Designing a minibinder against PagL

The target is lipid A 3-O-deacylase (PagL) from Chryseobacterium.

Target sequence: MKSLFPILFLLLSGSMLSQIKNDSVFPDRGNMKTSIYSAFLVGYNFSGDAKDNSERWKSGQMHTIELLYAKVFKYGGPHGGSKVYYIGSDLSLSNKYDFFVAPKIGINVGAGLIFGAEIQLQTNFEQFVPRIMPYLGLGGWGGKFYIGYNFRMAKAENLPVNTGHIGLTWAIIKGKDKNKN

Starting binder sequence: SEKEEKIENLKHDITYIKIMIFGVDAKFKIAYAHLSKTDKEEAKELKKTYKSKMKYMKDLLKELKEELEEAEQ

Co-folded model of the target and the binder:
Amino acid sequence: MKSLFPILFLLLSGSMLSQIKNDSVFPDRGNMKTSIYSAFLVGYNFSGDAKDNSERWKSGQMHTIELLYAKVFKYGGPHGGSKVYYIGSDLSLSNKYDFFVAPKIGINVGAGLIFGAEIQLQTNFEQFVPRIMPYLGLGGWGGKFYIGYNFRMAKAENLPVNTGHIGLTWAIIKGKDKNKN
Amino acid sequence: SEKEEKIENLKHDITYIKIMIFGVDAKFKIAYAHLSKTDKEEAKELKKTYKSKMKYMKDLLKELKEELEEAEQ
């Protein structure tokens, strides 16, 4: 994994350079338009550093599915910007720990490169762990591939709680575009 | 009404420009960090392009904000 990070940064750097040099990706009065629509997104999340306090769980790996309902502001064309507000939940995927859910709300903004944050309440219905997760990634209105860092407000013995977070989220249903009347 | 529609469109355009200003700044920093180590002449040209595009977007943002203020009066 360490050897992949410089390669990914090189590829990201080249893509960003190409975009800055392309005059057509920049806004101008004649090409500004906004699409607004609702969407449903699904995702998969991974962490390799999840822990509980009991030490009965030793792998550190945590897998969840993410289900989101979002309001999407799409600005400009394919290389333009986006603002996405969402509500939803993570659902645990494992037989190594008890089932849990994490209701959440969040926002991200950006133009290919996105920055966001969400607030979660992770629970197995006996214990509750509030979390705030800033994140950054690639994507926008169609979905995202991102890495996040969880700031947790509590510890729990029977609930795996992660610090790191890698996610892939994809829009599966798009509602009507309000600005195309 | 036409006034309310104009105000709403200006608010969307302002948001769009703000996001693009933020996005161009982030893209430049990533590209420049790599390029300044590997090709200093290309890095200089990138910085010139960045400054030009950033100035244009910031001037456009100012114009849109002034238009919004006038429309809301």

All structures and effects on binding described here come from computation, not from experiment.

1. Is binding preserved when the binder carries I19N? No, it is predicted to fall far below that of the reference, the best design so far and for now the starting one. In the binder's first helix, I19 lies against target strand residues Y75 and G110. With asparagine, the complex can no longer be modelled reliably. A polar amide is probably a poor match for a surface made of an aromatic ring and a glycine.

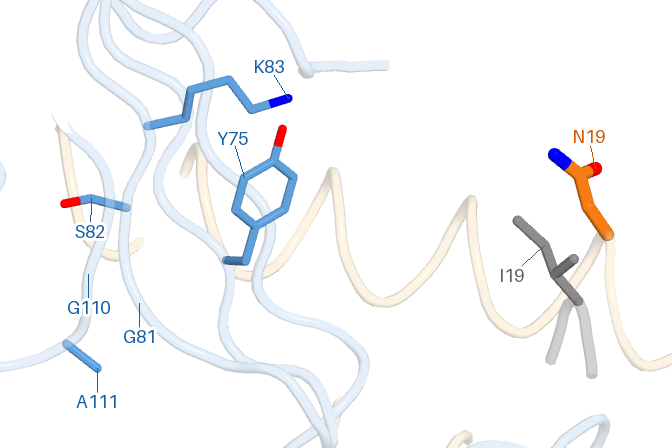
I19N near target Y75 and G110, with the old side chain gray, the new one orange and target residues blue. These views use one predicted model apiece and draw its polar contacts as dashes; the text goes by what most predictions agree on, which may be fewer bonds.

2. Does K53E hurt or help binding? It hurts badly, according to the prediction. K53, in the binder's second helix, forms a salt bridge with target D23 and rests against target F26. The variant has no dependable placement on the target, plausibly because glutamate replaces attraction to D23 with repulsion.

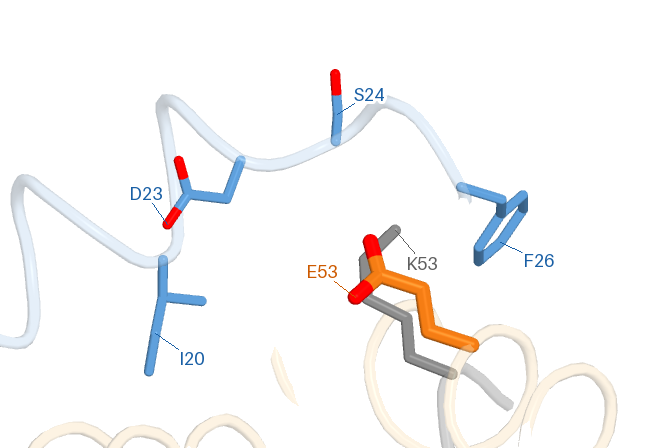
K53E with target I20, D23 and F26.

3. Is the Y16H + F22T variant a stronger binder than the reference, or a weaker one? A much weaker one is predicted. In the first helix, binder Y16 reaches target P27, M32, Y75 and G76, while binder F22 meets target F115. The variant's position on the target is uncertain. Both replacements are smaller and more polar, so lost hydrophobic surface is a likely cause, though either could be responsible.

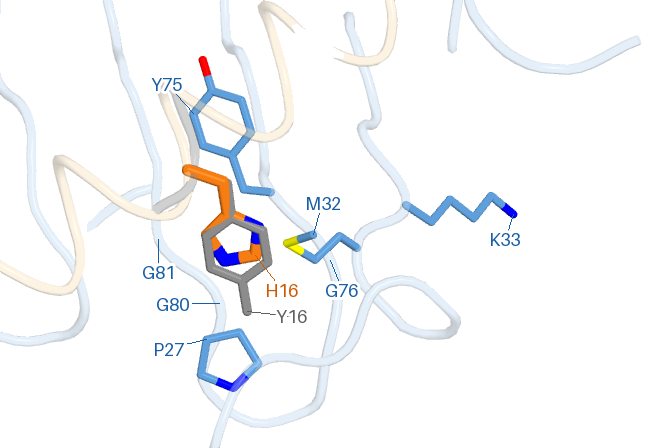
Y16H with target P27, M32, Y75 and G76.

4. With D13S + K27A, would the binder hold the target more firmly? No, it is expected to hold far less firmly, and no reliable complex emerges. Binder D13 touches target M32. Farther along the first helix, K27 lies against target M16, Q19 and I20 and hydrogen-bonds to Q19 and the backbone of A111. Alanine can supply neither that reach nor those bonds, which makes K27A the likelier cause, but the mutations are not tested separately.

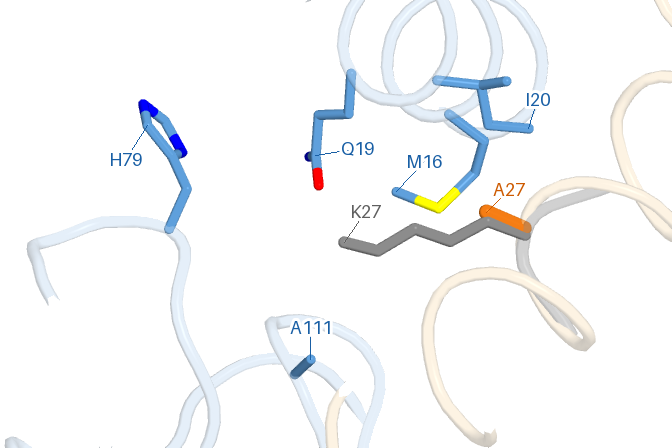
K27A near target M16, Q19, I20 and A111, with the variant laid onto the earlier design's pose.

5. What does E42D do to binding? Nothing notable; predicted binding holds steady. E42, in the binder's second helix, forms a salt bridge with target K21, whereas the shorter aspartate makes no lasting contact. That bridge apparently contributes little, as is common for charge pairs exposed to water. The reference keeps E42.

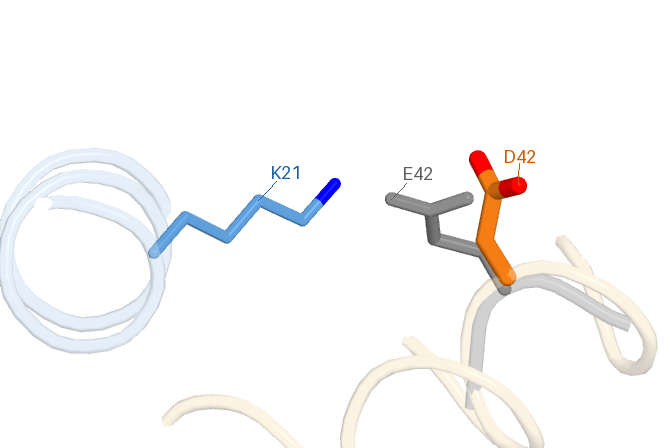
E42D beside target K21.

6. Does binding survive K27R intact? No, it is predicted to drop. Arginine keeps the lysine's contacts with target M16, Q19 and I20 and its hydrogen bonds to Q19 and the A111 backbone. It also fits against A111, and binder F22 gains target G110. The contacts do not explain the loss, but they show that keeping charge and partners is no guarantee.

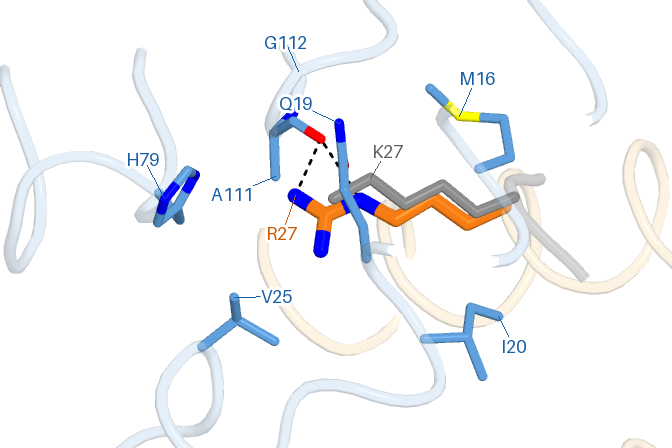
K27R with target M16, Q19, I20 and A111.

7. Say whether D13N hurts or helps binding. It is predicted to help, and this variant becomes the reference. Asparagine touches target M32 just as aspartate does. In the second helix, binder L60 now meets M32 too, while binder Y56 loses its hydrogen bond to target D28. A neutral amide may sit more comfortably than a charged carboxylate beside the nonpolar methionine.

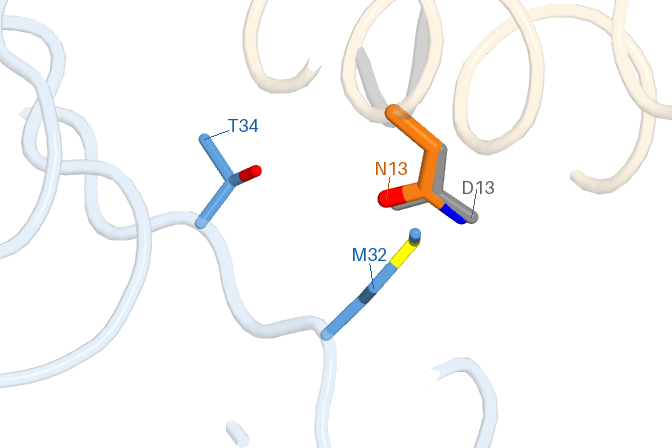
D13N with target M32 and T34.

8. Which better describes the H34E variant, a stronger binder or a weaker one? Neither; its computed binding is about equal to the reference's. Late in the first helix, binder H34 touches target helix residues F9, L10 and S13. Glutamate keeps L10 and S13, binder I30 picks up F9, and binder K27 loses its close fit against target Q19. This position seems not to require a ring. H34 stays.

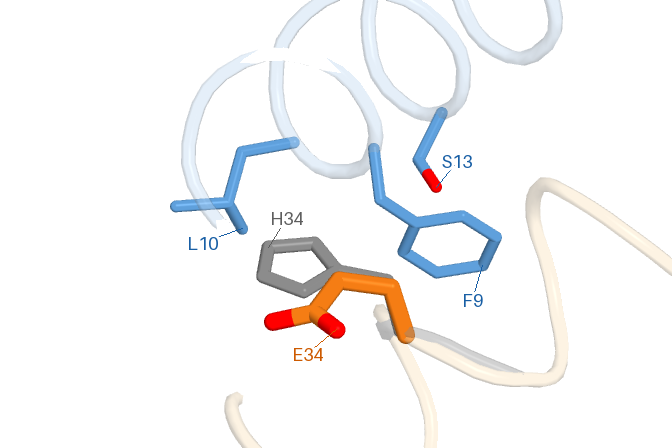
H34E with target F9, L10 and S13.

9. Would N13L + L64E give a firmer hold? No, the modelled hold is much looser. Leucine at binder position 13 still touches target M32. In the second helix, position 64 trades its contact with M32 for a salt bridge to target R29, while binder E63 loses its own bridge to R29. Binder I17 and L60 also leave M32. The new charge pair probably cannot repay the lost nonpolar cover around the methionine, although neither mutation can be blamed alone.

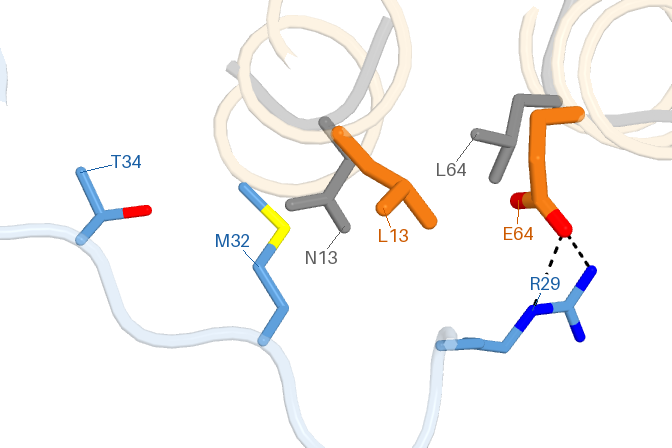
N13L + L64E with target R29, M32 and T34.

10. How does N13D + L35V affect binding? It weakens predicted binding sharply. Binder position 13 still touches target M32, and valine, late in the first helix, still touches target L17. Binder K27 gains target L113, but binder L60 loses M32. Restoring aspartate undoes step 7, which likely accounts for part of the drop. Valine, shorter than leucine and less suited to a helix, may add to it.

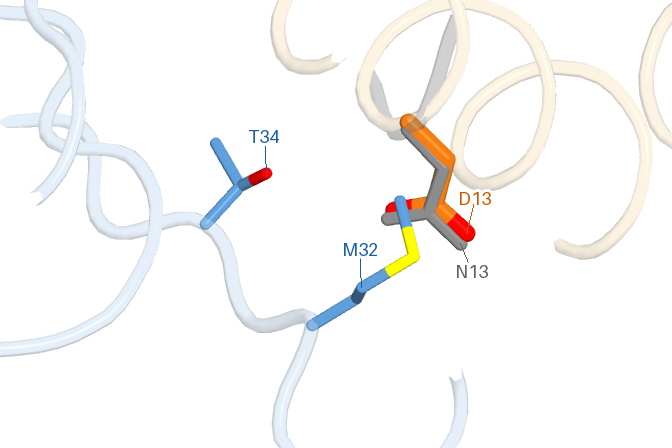
N13D with target M32 and T34.

11. Is binding preserved in the H12N + G23V variant? It is preserved and improved in the prediction, and both mutations join N13 in the reference. Binder H12 touches target T34 and F73; asparagine keeps only T34. Binder G23, midway along the first helix, has no lasting contact, but valine reaches target G110. Binder I19 also gains target V109, and binder K27 gains target L113. Valine plausibly fills a gap over the target's glycine, though the gain belongs to the pair.

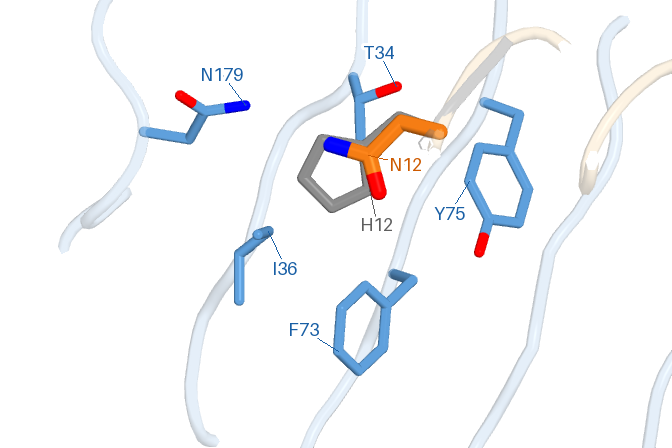
H12N with target T34, F73 and Y75.

12. Does Y16L + H34V hurt or help? The prediction is that it hurts a great deal. Leucine at binder position 16 keeps target Y75 but leaves P27, M32 and G76 for F73, K74 and S82. Binder T15 and I19 lose Y75. Valine at 34 keeps target L10 and S13 and adds F9, binder I30 gains F9 and a backbone hydrogen bond to S13, and binder N13 bonds to target T34. These changes suggest that the helix shifts, perhaps because tyrosine no longer anchors it between loop and strand, and the new contacts fail to compensate.

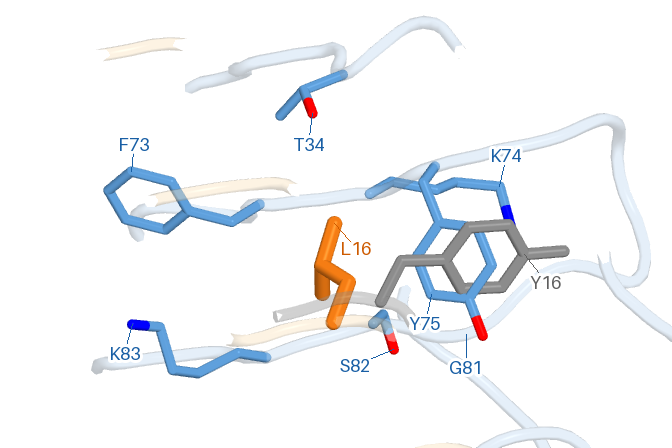
Y16L with target F73, K74, Y75 and S82.

13. Is A26L + M57E a stronger or a weaker binder than the reference? It is computed to be far weaker. Binder A26, in the first helix, touches target F115, and M57, in the second, lies against target F26 and P27. The variant cannot be placed with confidence. Glutamate would put a charge against nonpolar rings, and leucine might crowd a spot that suits alanine; this step cannot separate the two.

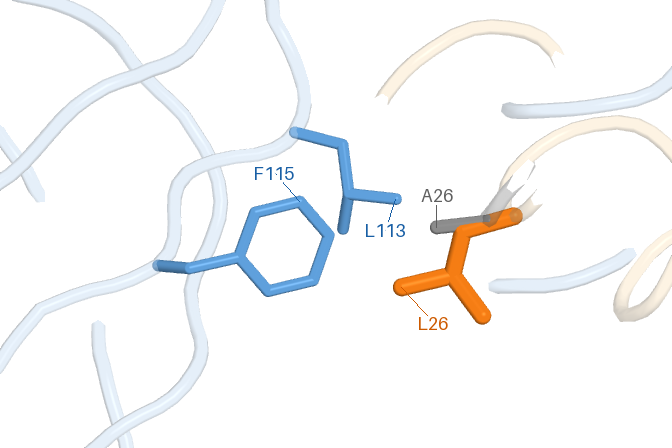
A26L with target L113 and F115.

14. Would the binder grip more firmly with Y16E + L64I? No, its predicted grip is far weaker. Glutamate at 16 keeps target M32 and Y75 and hydrogen-bonds to the G76 backbone, but loses P27. Isoleucine at 64 keeps M32 and adds target R29. Since position 64 stays nonpolar and in contact, the missing tyrosine is the likelier cause. That fits the histidine and leucine variants at 16, although each also carries a second mutation.

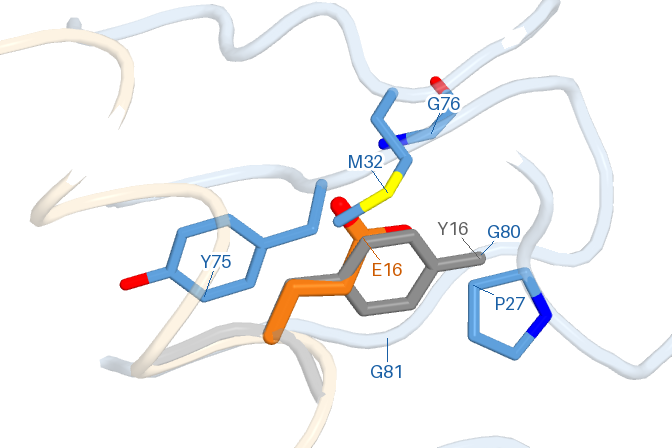
Y16E with target P27, M32, Y75 and G76.

15. What does I19K + L60V do to binding? It is expected to weaken it severely, leaving no trustworthy model of the complex. Binder I19 covers target Y75, V109 and G110, while binder L60 meets target R29 and M32. Valine shortens the reach at 60, but lysine is the stronger suspect: it brings a charge to a patch where asparagine alone is already poorly tolerated in step 1.

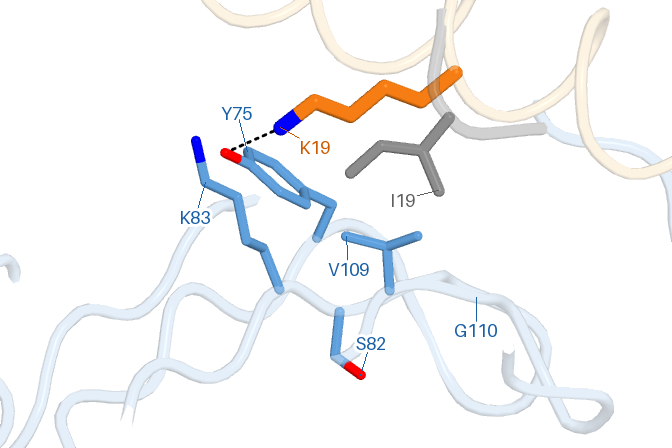
I19K with target Y75, V109 and G110.

16. Does the N13V + I17L variant preserve binding? No, predicted binding is greatly reduced. Valine still touches target M32. Binder I17, in the first helix, meets target P27 and M32, but leucine holds neither. Binder Y16 swaps target G76 for G81, binder I19 loses target V109, and binder M20 loses P27, while binder K27 gains a salt bridge to target D23. Side-chain shape may matter as much as hydrophobicity beside this loop, though either mutation could drive the rearrangement.

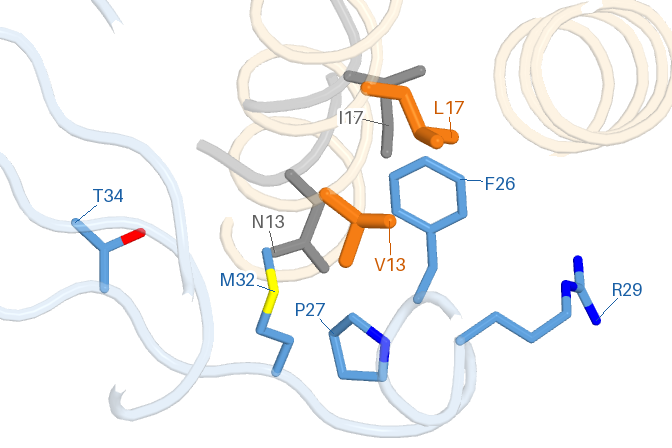
N13V + I17L with target P27, M32 and T34.

17. Say whether A26L + L35M hurts or helps. It hurts predicted binding, and the reference stands. Leucine at 26 keeps target F115 and adds L113, while methionine at 35 keeps target L17, so the contacts do not account for the decline. The loss is milder than in step 13, which shares A26L, suggesting that M57E does much of the damage there.

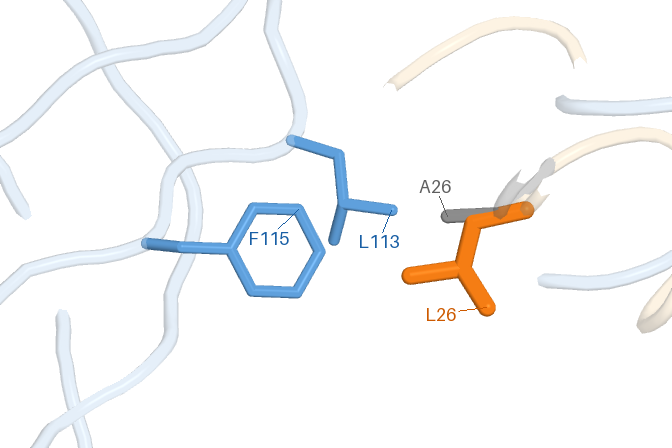
A26L with target L113 and F115.

The best design overall is the one from step 11. It carries H12N + D13N + G23V and is predicted to bind far better than the starting design.

Final binder sequence: SEKEEKIENLKNNITYIKIMIFVVDAKFKIAYAHLSKTDKEEAKELKKTYKSKMKYMKDLLKELKEELEEAEQ

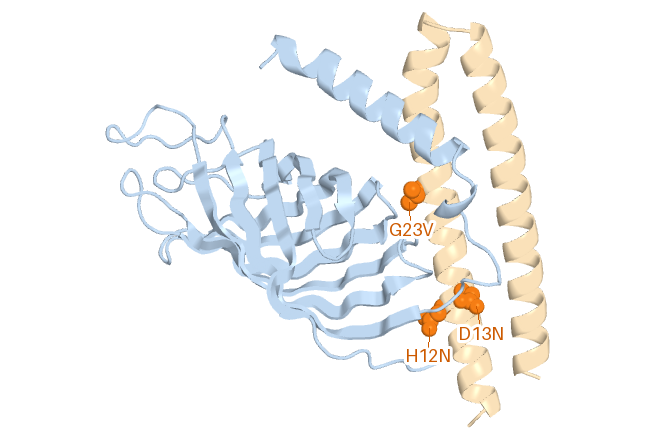
The final complex, with the target pale blue, the binder pale orange and side chains that differ from the start as orange spheres.

The predictions favor a largely nonpolar first helix laid across the target's strands and neighboring loop. They support isoleucine at binder position 19 against target Y75, V109 and G110. With less certainty, because the evidence comes from paired mutations, they favor tyrosine at 16 between target P27, M32 and Y75, isoleucine at 17 beside the loop, and phenylalanine at 22 and alanine at 26 against target F115. Valine at 23, over target G110, is favored together with asparagine at 12.

Around target F26, P27 and M32, the predictions lean toward nonpolar M57, L60 and L64 on the binder, and prefer asparagine to aspartate at 13. They favor lysine at 53, opposite target D23, and at 27, where it bonds to target Q19 and the A111 backbone and outperforms arginine. Positions 34 and 42 tolerate the substitutions tested singly, while every variant that replaces binder L35, beside target L17, fares worse.

The changes to avoid, on these predictions, are polar or charged side chains on the nonpolar patches, a negative charge facing target D23, and removal of the binder's tyrosine at 16. An added contact or salt bridge is not by itself a sign of stronger predicted binding.